The starting design is a nanobody that sits against the strands and neighbouring loops of the bacterial thiamine biosynthesis protein ThiS.

Target sequence: MKIILNGEEREIEERILSHALCELDFGDAVVATAVNERFVPASQRSAIELNDGDRLEVLAPMQGG

Starting design: QVQLQESGGGLVQAGGSLRLSCAASGFTDDEYIDGWYRQAPGKEREFVAWINYQDNTYYADSVKGRFTISRDNAKNTVYLQMNSLKPEDTAVYYCARIVWDSGGETTYWGQGTQVTVSS

Computed backbone of the complex, before any changes:
């Protein structure tokens, strides 16, 4: 499926958000996530299914810390 | 104890501007993301903007070009400058701080401040 990751189109195979983050190399990374402008805390990521065209925002708290 | 305190909400005409403030106190964590969210009646709470320690910012598409998130580290305060306001921007605006420690991710929410944009 196609999603919009931080404003750029990406192809992914996984539909579950927690699995999709692993596929995108975010694994268990320290990041905040939002799907279609809705904040998704880490504890809820396994319950969220992505759809084609969904917008995914990912931001780390700091770089190189 | 930790606290987030929003201020700056109010009633404004369409096309107007408001600046929201979120003062943080009692936090000891060095790694966090500050953000603004909003919730209109009958809707889910929506992401508006994030800012991290390095001033990297992200915005919801609905506010890009109109809203700006910023931070004053000396005052431990995060701001949301809202320009070109529209009636659809009417909501309760919440600030939040997301922190990470050995117990994982925790989100702390402010009490919310009402923004009403009249046509």
């Amino acid at each position: 499926m196609k999603i919009i990751l931080n404003g750029e189109e990406r192809e992914i195979e996984e539909r579950i958000l927690s699995h999709a983050l692993c596929e995108l190399d975010f694994g268990d990374a320290v990041v905040a996530t939002a799907v279609n402008e809705r904040f998704v805390p880490a504890s809820q990521r396994s319950a969220i299914e992505l759809n084609d065209g969904d917008r995914l925002e990912v931001l780390a708290p700091m770089q190189g810390g | 104890q930790v606290q987030l305190q929003e201020s700056g909400g109010g009633l404004v005409q369409a096309g107007g501007s408001l600046r929201l403030s979120c003062a943080a106190s009692g936090f000891t964590d060095d790694e966090y993301i500050d953000g603004w969210y909003r919730q209109a009646p009958g809707k889910e709470r929506e992401f508006v903007a994030w800012i991290n320690y390095q001033d990297n910012t992200y915005y919801a598409d609905s506010v890009k070009g109109r809203f700006t998130i910023s931070r004053d580290n000396a005052k431990n305060t995060v701001y949301l400058q809202m320009n070109s306001l529209k009636p659809e921007d009417t909501a309760v605006y919440y600030c939040a701080r997301i922190v990470w420690d050995s117990g994982g991710e925790t989100t702390y929410w402010g009490q919310g401040t009402q923004v009403t944009v009249s046509s």

All structures and binding outcomes here come from computation, not measurement. Numbering is sequential along each chain, not an antibody scheme.

In the binder's CDR2, Trp50 lies across target Ala32, Thr33, Ala34, Glu57 and Leu59. CDR1 meets target Pro61, CDR3 reaches target Val30 and Arg45, and the framework covers target Glu37 to Phe39. Each mutant is made from, and compared with, the best design so far, the parent sequence.

The first mutant changes Trp100 to Leu and Glu105 to Thr in CDR3. Trp100 touches target Val30, Val31, Ala32 and Pro61, while Glu105 hydrogen-bonds to the backbone of target Ala42 and pairs with target Arg45. It ranks worse. No reliable pose emerges, so either change could be responsible.

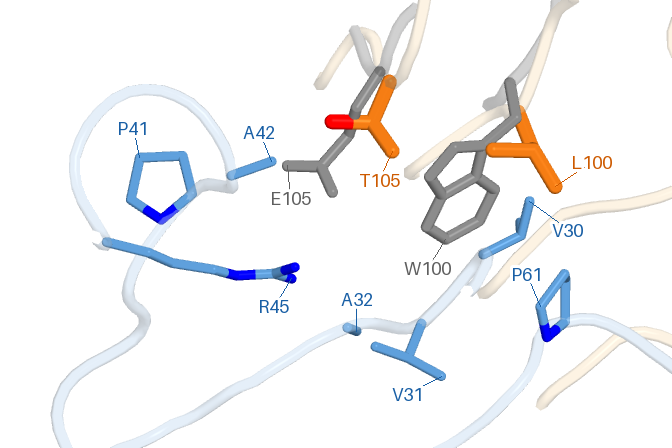
Trp100 to Leu and Glu105 to Thr, overlaid on the parent pose, with old side chains gray, new ones orange and target residues, including Val30 and Arg45, blue. Dashes in these pictures mark polar contacts in a single prediction; the text counts only contacts that most of the models share.

Tyr53 to Leu alters a CDR2 residue that touches target Met62 and shares a backbone hydrogen bond with target Pro61. Predicted binding is stronger, and this becomes the parent sequence. Leucine keeps both interactions and also rests on the proline, probably fitting this nonpolar patch better.

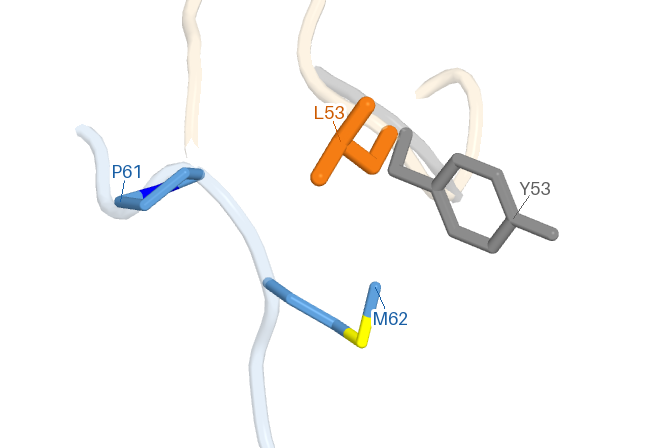
Tyr53 to Leu beside target Pro61 and Met62.

Next come Ile33 to Met, Tyr58 to Lys and Ile98 to Asn, replacing contacts with target Leu59 through Pro61, Asn6 and Phe39, respectively. The predicted effect is negative. Met33 and Lys58 still meet the target, but Asn98 only grazes it and Glu105 loses its salt bridge. Either loss may contribute.

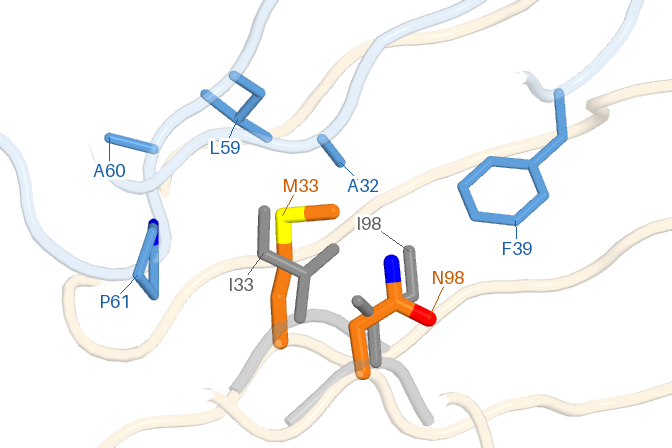
Ile33 to Met and Ile98 to Asn near target Phe39 and Pro61.

Trp50 to Ile, Leu53 to Trp and Glu105 to Met alter the contacts with the target's strands, Pro61 loop and Arg45. This mutant ranks far worse. It has no dependable pose, and the changes cannot be separated.

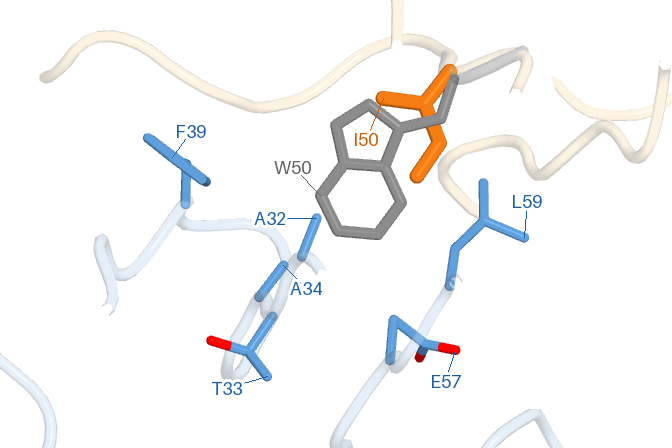
Trp50 to Ile, overlaid on the parent pose near target Ala34 and Leu59.

Leu53 to Gly and Trp100 to Phe change two neighbours of target Pro61, alongside Asp101 to Ser, at a position with no steady contact. Predicted binding is weaker. Placement is uncertain, though smaller side chains may cover the proline less well.

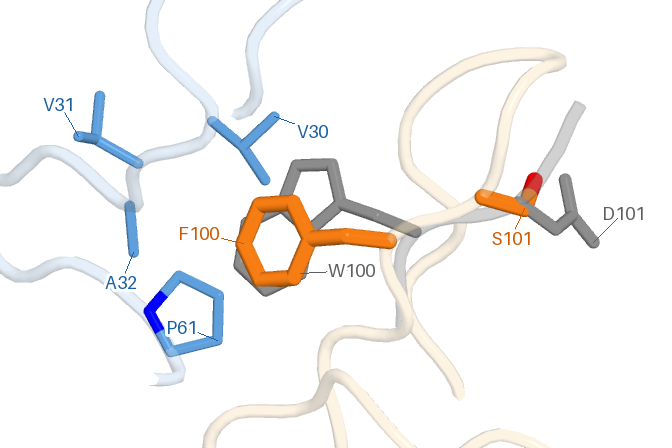
Trp100 to Phe and Asp101 to Ser near target Val30 and Pro61.

Trp100 to Met alone replaces the ring between target Val30 and Pro61. The mutant is predicted to bind far worse. No pose is convincing, but a flexible chain plausibly cannot substitute for a broad aromatic face.

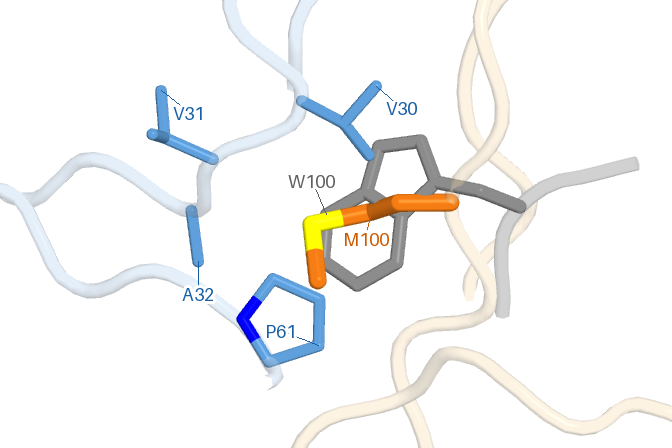
Trp100 to Met beside target Val30, Val31 and Pro61.

Asn56 to Arg changes a CDR2 residue that grazes target Leu59, and Glu105 to Ala changes the partner of target Arg45. Predicted binding is much weaker. The pose is unresolved, but losing the salt bridge is a plausible cause.

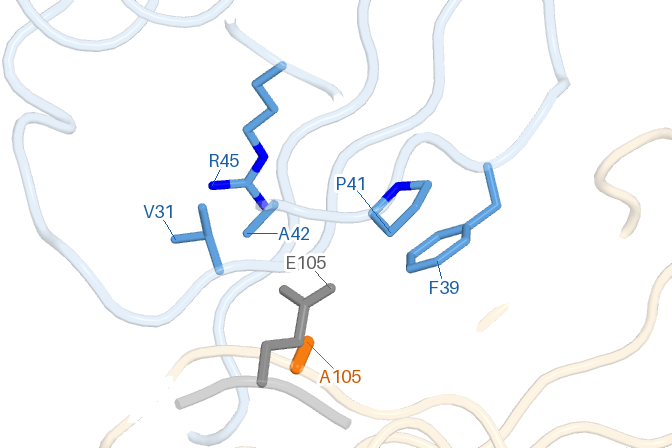
Glu105 to Ala near target Ala42 and Arg45.

Tyr32 to Thr, Asn52 to Asp and Tyr58 to Trp come together. Tyr32 brushes target Pro61, Asn52 hydrogen-bonds to the backbone of target Ala60, and Tyr58 touches target Asn6. The combination ranks far worse, without a clear pose. Aspartate's side chain cannot donate a hydrogen bond, which may matter.

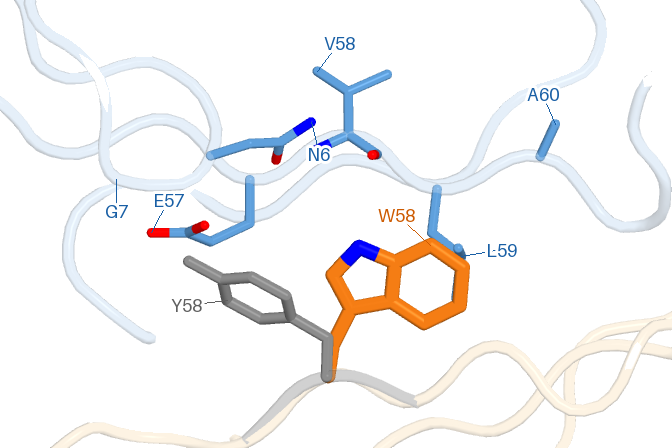
Tyr58 to Trp, overlaid on the parent pose near target Asn6 and Leu59.

Glu31 to Trp, at a CDR1 contact with target Pro61, accompanies Trp50 to Tyr over the target's strands. The predicted effect is strongly negative. With no trustworthy pose, poorer strand coverage by the smaller ring is only a guess.

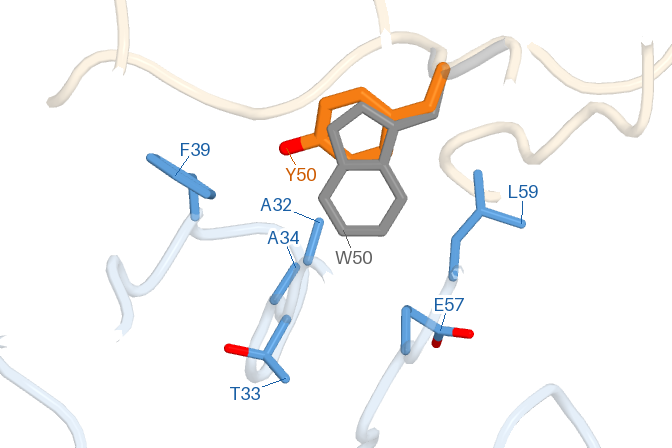
Trp50 to Tyr, overlaid on the parent pose near target Ala34 and Leu59.

Glu31 to Phe and Ile98 to Phe replace residues touching target Pro61 and Phe39. Predicted binding is far weaker. The rings may crowd the interface, but the pose is too uncertain to tell.

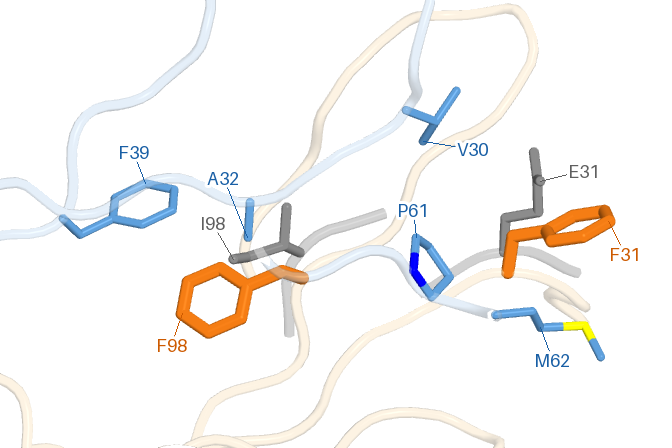
Glu31 to Phe and Ile98 to Phe near target Pro61 and Phe39.

Asn52 to Leu changes the residue that lies against target Leu59 and Pro61 and bonds to the backbone between them. It ranks far worse and gives no settled pose. Leucine is similar in size but nonpolar, suggesting that the hydrogen bond matters.

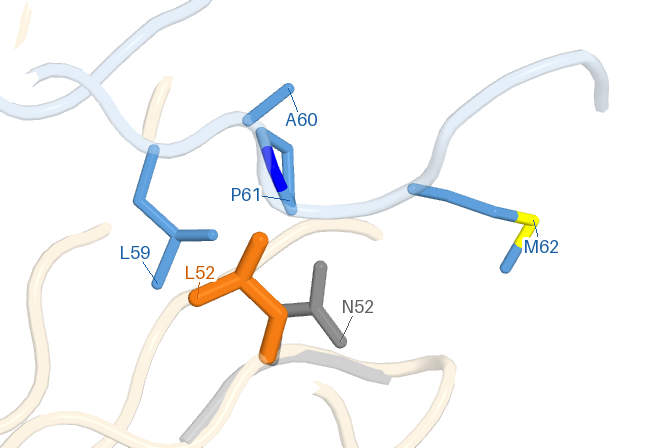
Asn52 to Leu, overlaid on the parent pose near target Ala60.

Trp50 to Leu, Asn52 to Val and Asn56 to Phe all affect residues around target Leu59. This mutant is predicted to bind much worse. It cannot be placed reliably, and losing both the large ring and the Asn52 amide is a likely reason.

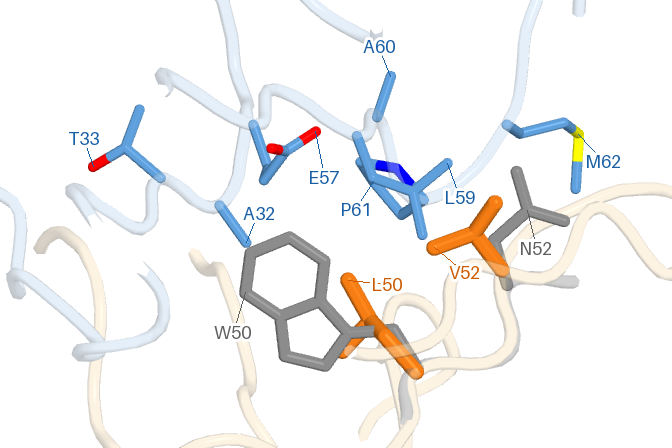
Trp50 to Leu and Asn52 to Val, overlaid on the parent pose near target Leu59 and Ala60.

Trp50 to Ser changes only the residue spanning the target's strands. The predicted effect is negative. The pose is in doubt, but serine is presumably too small to cover that surface.

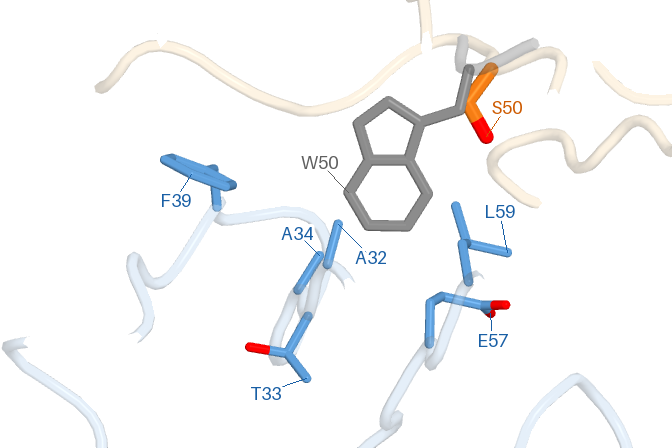
Trp50 to Ser near target Ala32, Ala34 and Leu59.

Glu31 to Asp, Tyr58 to Leu and Trp100 to Phe alter contacts with target Pro61, Asn6 and the Val30 patch, respectively. The mutant ranks far better and becomes the parent sequence. Asp31 and Phe100 keep the old contacts, Leu58 touches target Asn6, Glu57 and Leu59, and Trp50 gains target Phe39. Leucine's fit against the strand may explain the gain, though no mutant isolates it.

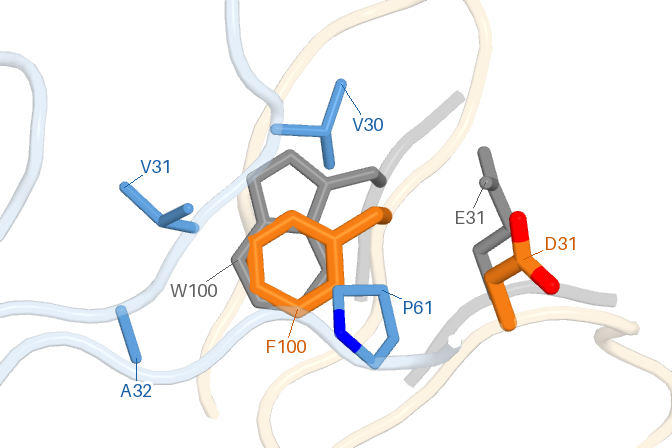
Glu31 to Asp and Trp100 to Phe near target Val30 and Pro61.

Asp31 to Leu and Phe100 to Trp revisit the contacts with target Pro61 and Val30 through Ala32. The predicted effect is positive, and both changes carry forward. Leu31 adds target Met62 and framework Trp109 gains target Phe39, while Trp100 lacks the contact with target Ala32. A nonpolar residue at 31 may better suit the proline and methionine.

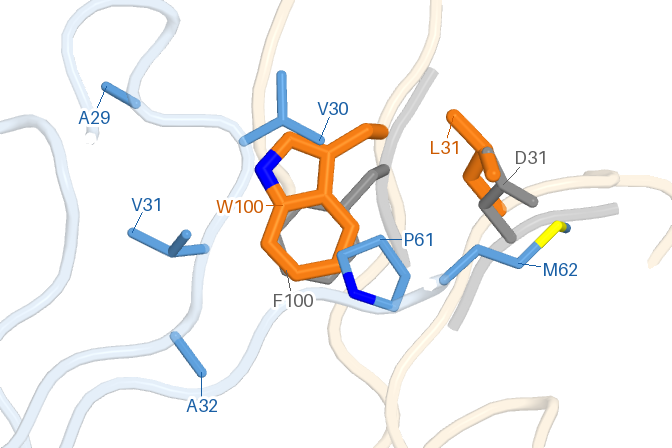
Asp31 to Leu and Phe100 to Trp near target Val30, Pro61 and Met62.

Asn56 to Arg, at a light contact with target Leu59 and Gln63, is now paired with Glu105 to Asp, at the salt bridge to target Arg45. Predicted binding is much weaker. Arg56 rests on target Leu59, but Asp105 only skims target Pro41 and Ala42. Aspartate keeps the charge yet seems too short for the bridge and hydrogen bond.

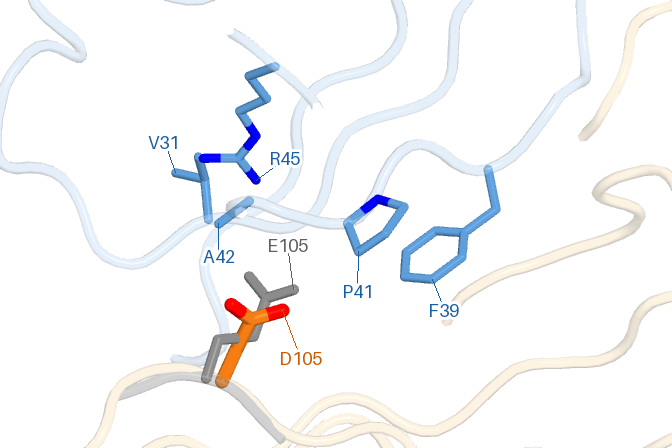
Glu105 to Asp near target Ala42 and Arg45.

Ile33 to Glu and Leu58 to Phe change two residues that touch target Leu59. The pair ranks far worse, with no credible pose. A charge against nonpolar surface, or a bulkier ring at 58, could be the cause.

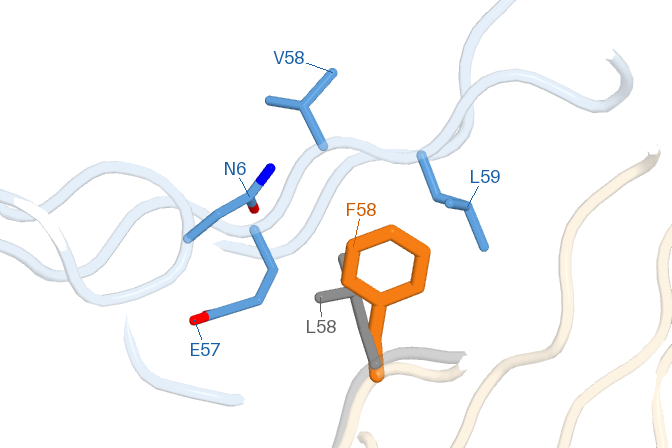
Leu58 to Phe, overlaid on the parent pose near target Asn6 and Leu59.

Ile51 to Tyr, Leu58 to His and Thr107 to Phe replace residues that respectively graze target Leu59, cover target Asn6, Glu57 and Leu59, and touch target Phe39. This mutant is predicted to bind far worse. Tyr51 reaches target Met62, the other two keep their partners, and framework Phe47 loses target Glu57. These contacts do not explain so large a drop.

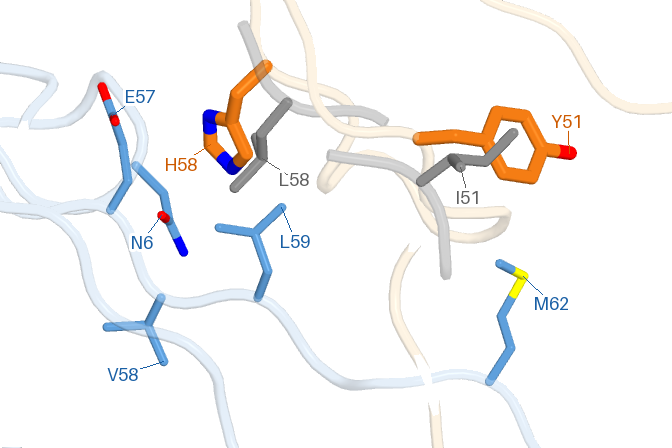
Ile51 to Tyr and Leu58 to His near target Glu57, Leu59 and Met62.

The best design carries Glu31 to Leu, Tyr53 to Leu and Tyr58 to Leu. It ranks far better than the start, and its interface is modelled with confidence.

Final design: QVQLQESGGGLVQAGGSLRLSCAASGFTDDLYIDGWYRQAPGKEREFVAWINLQDNTLYADSVKGRFTISRDNAKNTVYLQMNSLKPEDTAVYYCARIVWDSGGETTYWGQGTQVTVSS

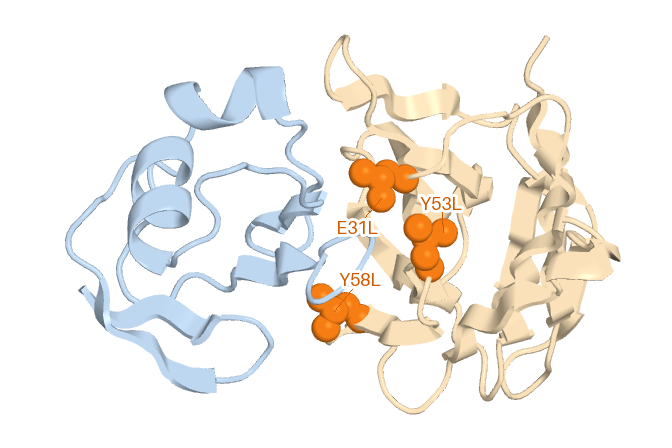
The final complex, with the target pale blue, the binder pale orange and side chains that differ from the start as orange spheres.

For this target, the predictions favor a binder with Trp50 across the strands, Asn52 bonding to the backbone of target Ala60, and tryptophan or phenylalanine at 100. Single changes support the importance of all three positions. They also favor leucine at 53 against target Pro61 and Met62.

Evidence from combined changes points to leucine at 31 and 58, isoleucine at 33 and 98, and Glu105, which is long enough to reach target Arg45. The framework contacts with target Glu37 to Phe39 persist but are untested. The predictions argue against shrinking Trp50, removing the amide at 52 or the ring at 100 and, less certainly, shortening Glu105 or putting aromatic rings at 31, 58 or 98.